User: The target is a CheY-like receiver from Nitrosotalea: MSDEANREKHTYTALVVDDDEDTVNLFTEFLEIYDVAVVGKAFDGRQAAQIFQDMSPDIIFSDVMMPEYDGFYALENIKKIKPQAIMVMITGDVRADTIHKLEKLGADAIIYKPFDMQSVMKTVNNLLAKTVCPTSNT

The starting nanobody, numbered sequentially along its chain, is: QLQLVESGGGLVQAGGSMRLSCAASGFISNYLVGWHRQAPGKQRELVAKINNEMSLSDDSVKGRFTISRDNTKNTVYLQMNSLKVEDTAVYYCAAGRYRNRNSFDYWGQGTQVTVSS

This is the structural model for those sequences.
């Protein structure tokens, strides 16, 4: 029997945050094709922080621009709860001040729209390998 | 009423490449657009989909097929490389709102792709 029969079945868990429900659902389908289980869906940054506290997902994907409680709010508040939380921010805004703010608040990656999921998942897998298995990458 | 017209199908040898086009009668920037295929005796299956933010190719064609779009021409493309006999099918372009439950509302009539050995 090859290593496929003994391969580790660790499914990473995710929280998806965007004010557009159709975007949340489409991105969720894409993540599940890559064997990432979406354990929470939030439609603003306040919901995101609450669901993060309740569900402790491995990774958070958040849009930046949302009404009232935006992605900056989500990033800042989730990092206050757990500074090691893996925050992947998704934006169509390439302005330097937006990017600098995301970096200052501790975003672990910034994904620019438009994107393809293969490229996203390469970035994500690198982030998860560093935090889930630190002895192999430290 | 959004109308979709596929083109670019035909006969190609295994290992070859082919590019399908889906021309839309109106602006498609706010739609989810997908390529589906139906081989003889099989159910129609998604091949790839794209909207204004993201794109995905199905696992069965991942690495060989690339979906892209040109909003100035209201056209979505499927670039197919390393074609296999098993890729033989009628290929359909479809469009729907941002919903993702196979809720494609507009369908083209399809274009035949035949991959010969």
């Amino acid at each position: 029997m090859s290593d496929e029969a003994n391969r580790e079945k660790h499914t990473y868990t995710a929280l998806v945050v965007d004010d557009d429900e159709d975007t949340v659902n489409l991105f969720t389908e894409f993540l599940e094709i890559y064997d990432v289980a979406v354990v929470g869906k939030a439609f603003d940054g306040r919901q995101a922080a609450q669901i993060f506290q309740d569900m402790s997902p491995d990774i958070i994907f958040s849009d930046v621009m949302m009404p009232e409680y935006d992605g900056f709010y989500a990033l800042e508040n989730i990092k206050k709860i757990k500074p090691q939380a893996i925050m992947v921010m998704i934006t169509g805004d390439v302005r330097a001040d937006t990017i600098h703010k995301l970096e200052k608040l501790g975003a672990d990656a910034i994904i620019y729209k438009p994107f393809d999921m293969q490229s996203v998942m390469k970035t994500v897998n690198n982030l998860l390998a560093k935090t889930v298995c630190p002895t192999s990458n430290t | 009423q959004l109308q979709l017209v596929e083109s670019g199908g035909g006969l190609v040898q295994a290992g070859g490449s082919m590019r399908l086009s889906c021309a839309a009668s109106g602006f498609i920037s706010n739609y989810l657009v997908g390529w589906h295929r139906q081989a003889p005796g099989k159910q129609r299956e998604l091949v790839a989909k794209i909207n204004n933010e993201m794109s995905l190719s199905d696992d069965s064609v991942k690495g060989r097929f690339t979906i892209s779009r040109d909003n100035t021409k209201n056209t979505v493309y499927l670039q197919m490389n390393s074609l296999k006999v098993e890729d033989t099918a009628v290929y359909y372009c479809a469009a729907g709102r941002y919903r993702n439950r196979n809720s494609f509302d507009y369908w083209g009539q399809g274009t035949q792709v035949t991959v010969s050995s």

Expert: All structures and binding effects here are computed rather than measured.

User: I'm worried that changing the binder with Asn51Thr and Glu53Arg might wreck binding. Should I be?

Expert: Yes, binding is predicted to worsen. In the starting CDR2 loop, Asn51 grazes target Leu26, while Glu53 forms a salt bridge with target Lys113 and a backbone hydrogen bond with target Phe115. The variant has no reliable pose. Arginine may repel Lys113, but the two changes aren't tested separately.

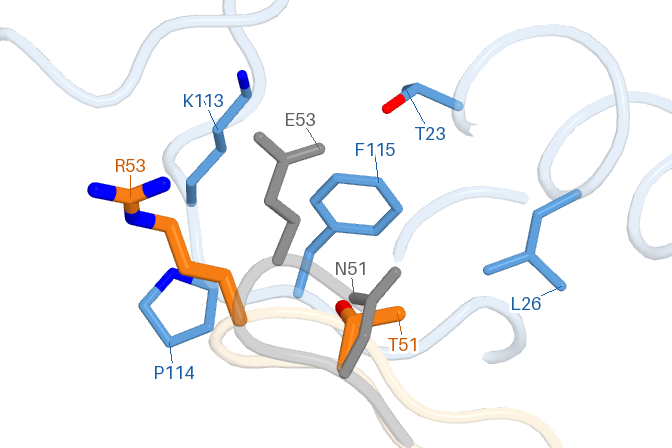
Asn51Thr and Glu53Arg are overlaid on the earlier pose, with old side chains gray, new ones orange, and target Thr23, Leu26, Lys113, Pro114 and Phe115 blue. Here and below, any dashes link polar atoms that lie close in one sampled model; the text goes by what most predictions agree on, which may be fewer bonds.

User: Up, down, or flat: binding after Leu32Val and Met54Val?

Expert: Down, in the prediction. Leu32 in CDR1 rests against target Leu26, and Met54 in CDR2 nestles among target Leu26, Phe27, Phe30 and Phe115. Shorter valines may underfill this hydrophobic patch, though their placement is uncertain. The start remains the working design.

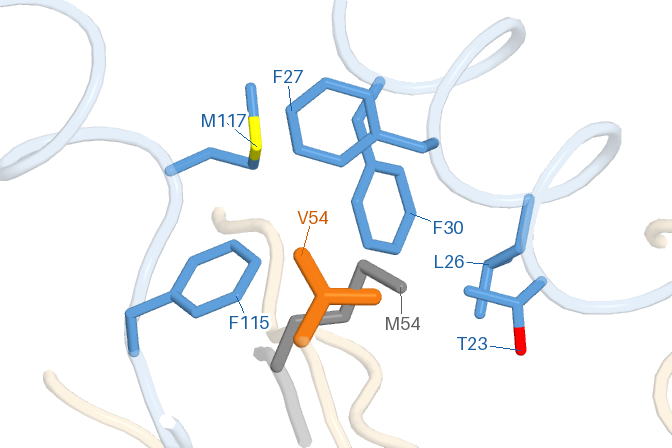
Met54Val is shown with target Leu26, Phe27, Phe30 and Phe115.

User: Is Asn52Lys with Glu53Asp harmful or helpful?

Expert: Helpful, by the predictions, and this becomes the working design. Asn52 only brushes target Pro114, whereas lysine forms a salt bridge with target Asp20. The shorter Asp53 keeps the bonds to target Lys113 and Phe115 and no longer sits near the like-charged target Asp18. Binder Asn51 and Leu56 also settle against target Leu26 and Tyr34, respectively. Better charge matching is plausible, but neither change can take sole credit.

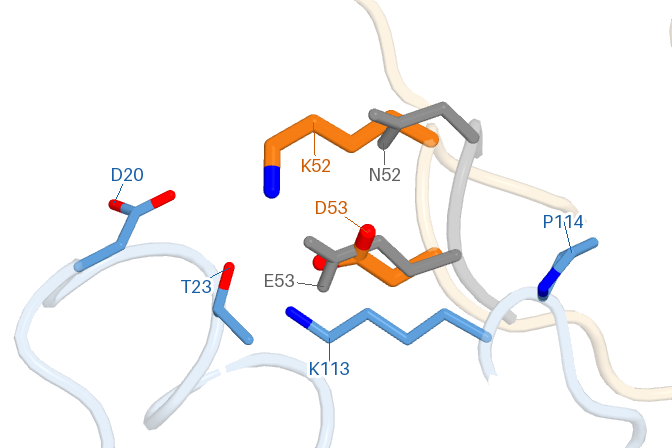
Asn52Lys and Glu53Asp appear beside target Asp20, Thr23, Lys113 and Pro114.

User: I'm tempted to drop Ser55Thr from the panel. Would that mean missing a better binder?

Expert: No, drop it; predicted binding declines sharply. The backbone of Ser55 in CDR2 hydrogen-bonds to the target backbone at Phe115 and Met117. Threonine gives no dependable pose, and its extra methyl may crowd that close pairing.

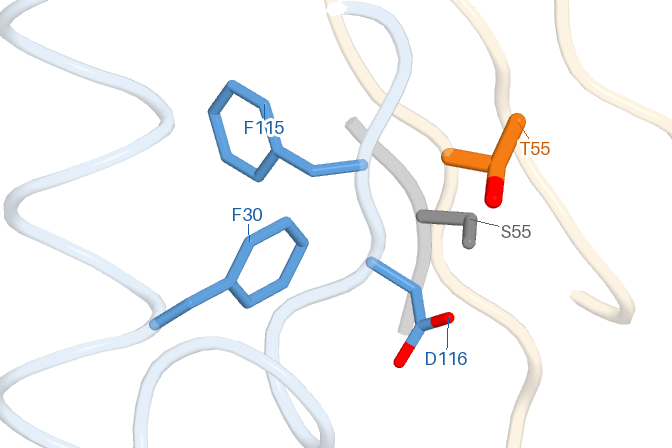
Ser55Thr is shown with target Phe30, Phe115 and Asp116.

User: Should I worry that Ser55Ile might wreck binding?

Expert: Yes, it is predicted to be far worse. The complex can't be modelled with confidence, but isoleucine, like threonine, branches next to the backbone and could disturb the same hydrogen bonds.

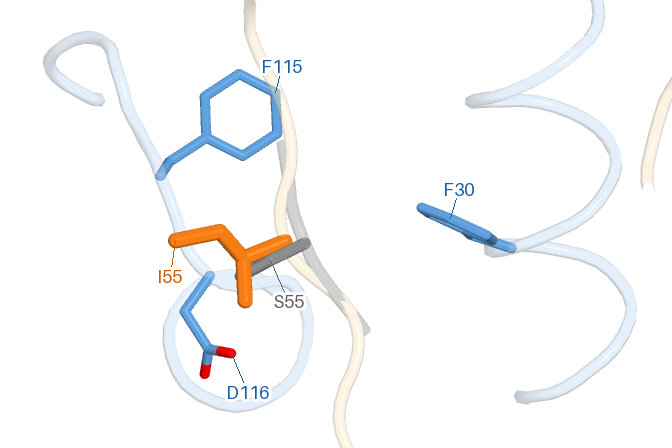
Ser55Ile appears beside target Phe30, Phe115 and Asp116.

User: Up, down, or flat after Met54Ile?

Expert: Far down, as computed. Methionine's flexible chain fits among the target's phenylalanine rings, while isoleucine yields no trustworthy pose. Both are hydrophobic, so shape probably matters here.

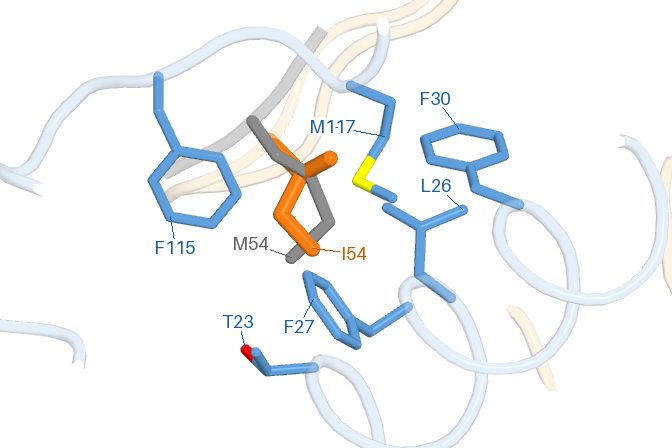
Met54Ile is drawn with target Leu26, Phe27, Phe30 and Phe115.

User: Is Leu56Ala harmful or helpful?

Expert: Harmful, the predictions suggest. Leu56 in CDR2 lies against target Phe30, Tyr34 and Met117. The new arrangement is uncertain, but alanine is probably too small to cover that nonpolar surface.

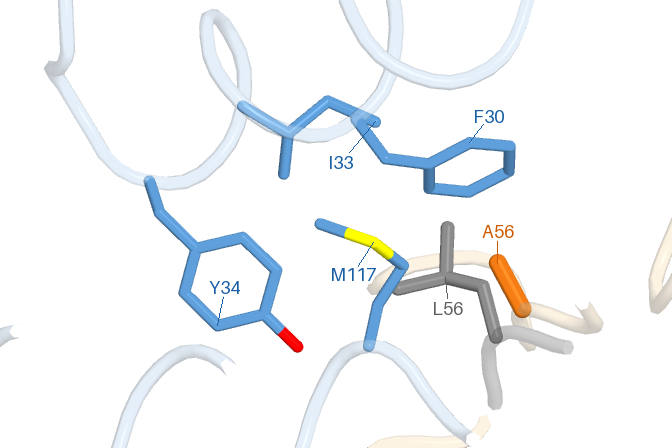
Leu56Ala is shown with target Phe30, Ile33, Tyr34 and Met117.

User: Would I miss a better binder by dropping Asn102Arg?

Expert: No, it is expected to bind about the same. This CDR3 position trades a hydrogen bond to target Glu29 for a salt bridge, while binder Leu56 loses contact with target Tyr34. The effects may cancel, and the working design keeps Asn102.

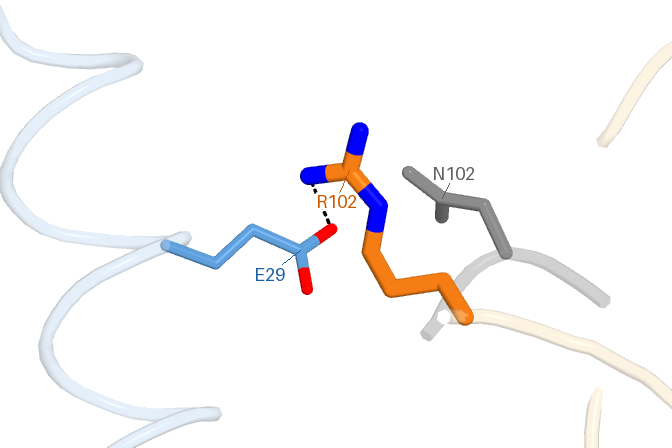
Asn102Arg appears beside target Glu29.

User: I'm worried Asn51Gly might wreck binding. Should I be?

Expert: No, it is predicted to enhance binding greatly, and it joins the working design. Asn51 leans on target Leu26, which glycine hardly reaches, so the contacts don't explain the gain. Glycine may relieve crowding or allow CDR2 a more comfortable backbone shape.

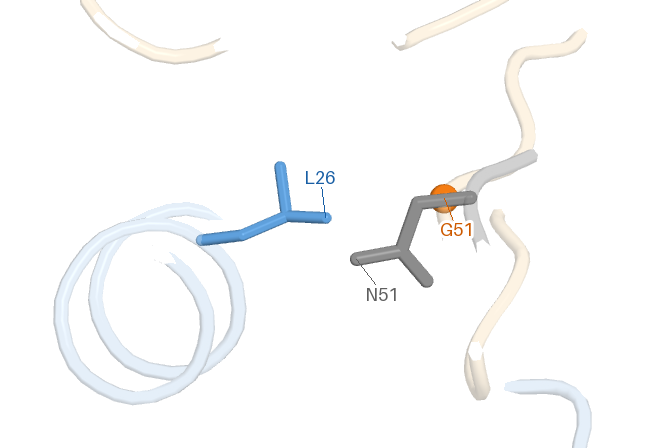
Asn51Gly is shown with target Leu26.

User: Up, down, or flat: binding after Tyr98Val?

Expert: Flat, as modelled. Valine keeps this CDR3 position's contact with target Asp22 and adds target Leu26, while binder Arg99 gains a salt bridge to Asp22. The added contacts bring no evident benefit, so Tyr98 stays.

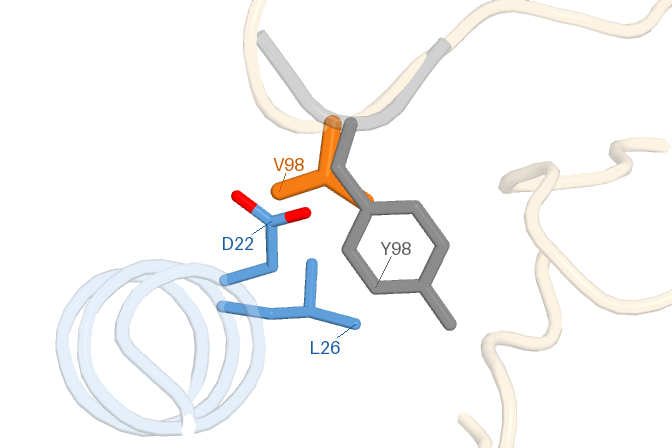
Tyr98Val is drawn with target Asp22 and Leu26.

User: Is Leu56Ile with Arg99Ser harmful or helpful?

Expert: Helpful, according to the predictions, and both enter the working design. Isoleucine retains leucine's contacts with target Phe30, Tyr34 and Met117 and also reaches target Ile33. Neither arginine nor serine at CDR3 position 99 touches the target consistently. Fuller hydrophobic packing may be the reason, though an indirect contribution from Ser99 is possible.

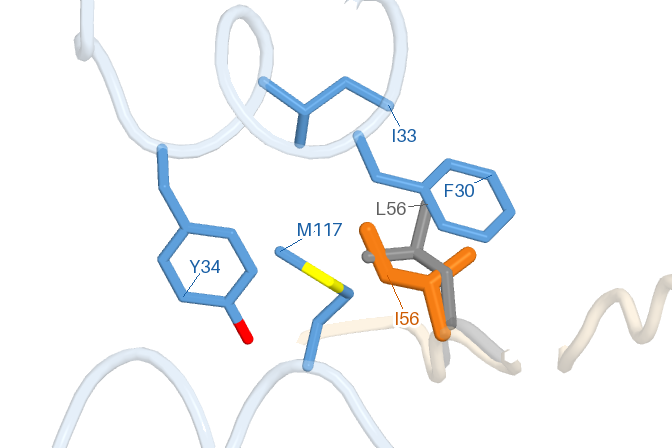
Leu56Ile appears with target Phe30, Ile33, Tyr34 and Met117.

User: I'm tempted to skip the design with Ser55Asp and Tyr98Arg. Would I miss a better binder?

Expert: No, skip it; computed binding falls steeply. No reliable pose emerges to show what becomes of Ser55's backbone bonds or Tyr98's contact with target Asp22. Aspartate could disrupt the backbone pairing or repel target Asp116, although the arginine may share the blame.

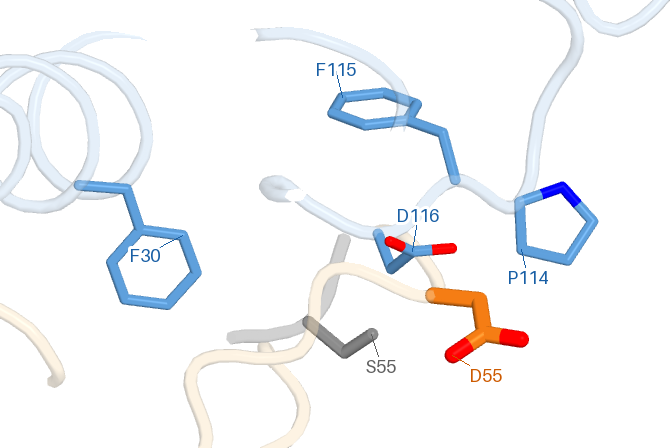
Ser55Asp is overlaid on the earlier pose beside target Phe30, Pro114, Phe115 and Asp116.

User: Should I be worried about Met54Ile with Tyr98Lys?

Expert: Yes, binding is predicted to be much worse. The changes replace the methionine in the target's aromatic patch and the tyrosine beside target Asp22, leaving the pose unresolved. Met54Ile alone is already very costly, so it could account for the loss.

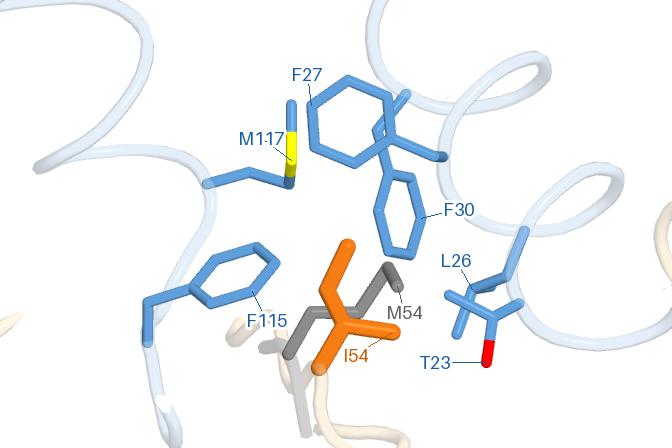
Met54Ile is shown with target Leu26, Phe27, Phe30 and Phe115.

User: Up, down, or flat after Lys49Val and Asn102Val?

Expert: Down, by prediction. At CDR2 position 49, valine still meets target Phe30 but loses lysine's salt bridge to target Glu29. Val102 bonds to Glu29 through its backbone, whereas Asn102 only skims it in the working design. Binder Tyr98 gains contacts with target Asn25, Leu26 and Glu29, and binder Arg101 leaves Leu26. The lost charge pair may outweigh the additions.

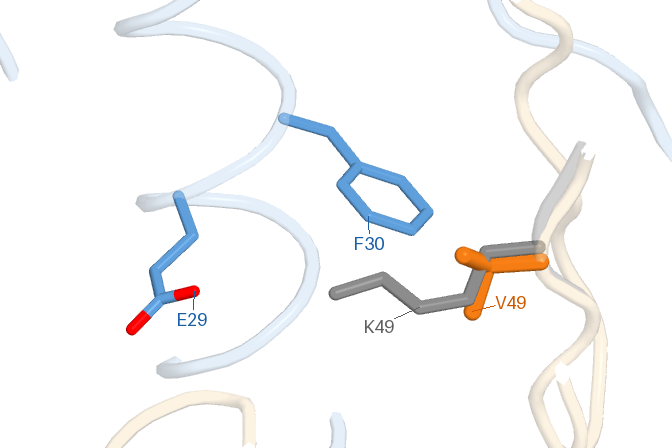
Lys49Val appears beside target Glu29 and Phe30.

User: Is Tyr98Asn with Arg101His harmful or helpful?

Expert: Harmful, as computed. Asn98 touches target Asp22, as tyrosine does. Arg101 in CDR3 lies along target Asn25 and Leu26 and forms a salt bridge with target Glu29, while histidine only touches and hydrogen-bonds to Glu29. Its shorter reach and mostly neutral ring may explain the decline, though that change isn't isolated.

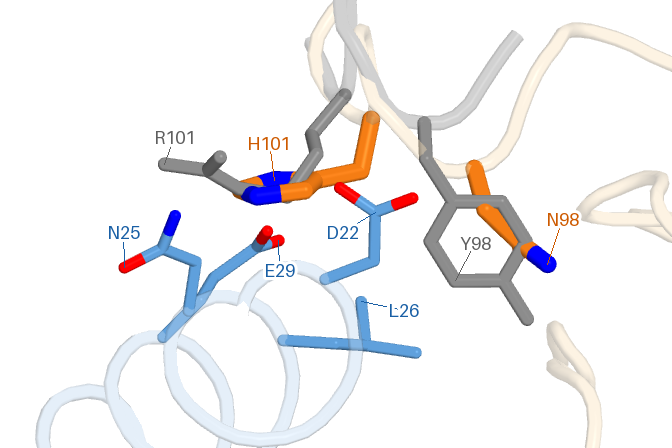
Tyr98Asn and Arg101His are drawn with target Asp22, Asn25, Leu26 and Glu29.

User: Would dropping Ile56Met mean missing a better binder?

Expert: No, drop it; predicted binding declines. Methionine keeps target Phe30, Ile33 and Met117 but loses Tyr34. The compact, branched isoleucine probably fits this surface better.

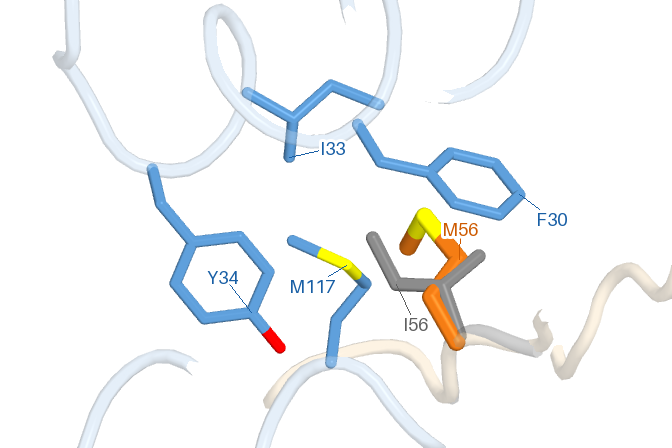
Ile56Met is shown with target Phe30, Ile33, Tyr34 and Met117.

User: I'm worried Met54Val with Tyr98Phe might wreck binding. Should I be?

Expert: Yes, a large loss is predicted. Phenylalanine merely removes a hydroxyl from the ring beside target Asp22, whereas valine shortens the side chain reaching into the target's aromatic patch. Met54Val is the likelier cause, but there is no dependable pose to check.

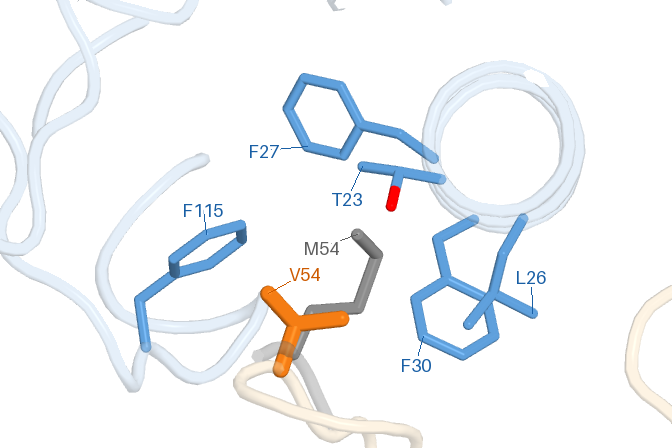
Met54Val is overlaid on the earlier pose with target Thr23, Leu26, Phe27, Phe30 and Phe115.

User: Which design ranks highest, and what does this target want from a binder?

Expert: The best carries Asn51Gly, Asn52Lys, Glu53Asp, Leu56Ile and Arg99Ser. It is predicted to bind far better than the start, with a confidently modelled interface. Its sequence is: QLQLVESGGGLVQAGGSMRLSCAASGFISNYLVGWHRQAPGKQRELVAKIGKDMSISDDSVKGRFTISRDNTKNTVYLQMNSLKVEDTAVYYCAAGRYSNRNSFDYWGQGTQVTVSS

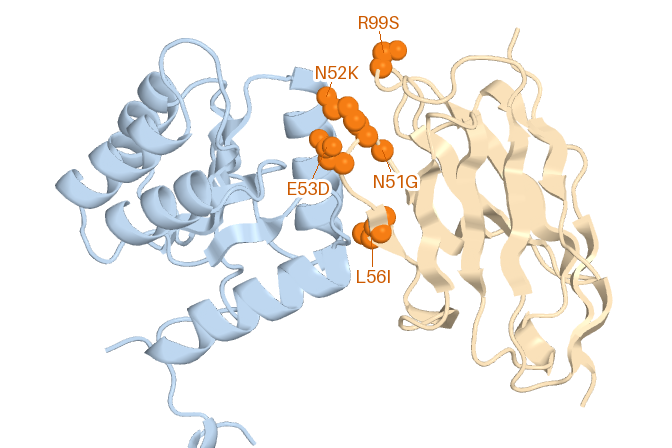
The whole complex shows the target in pale blue and the binder in pale orange, with side chains that differ from the start as orange spheres.

The predictions favor an interface carried mainly by CDR2. They prefer flexible methionine at binder position 54 among target Leu26, Phe27, Phe30 and Phe115, small serine at 55 where the backbones pair, and a branched hydrophobic residue at 56, with isoleucine in the best design. Glycine at 51 is strongly favored, and binder Leu32 helps cover target Leu26.

Around that core, the favored designs match charges: binder Asp53 faces target Lys113, and binder Lys49 and Arg101 face target Glu29. Binder Lys52 is favored together with Asp53, although its bridge to target Asp20 isn't among the best design's main contacts. Binder position 98 tolerates valine, and 102 tolerates arginine.

The predictions argue against isoleucine or valine at 54, anything larger than serine among the residues tried at 55, and alanine or methionine at 56. With less certainty, because those changes come in pairs, they also disfavor reversing the charge at 53 or removing it at 49 or 101.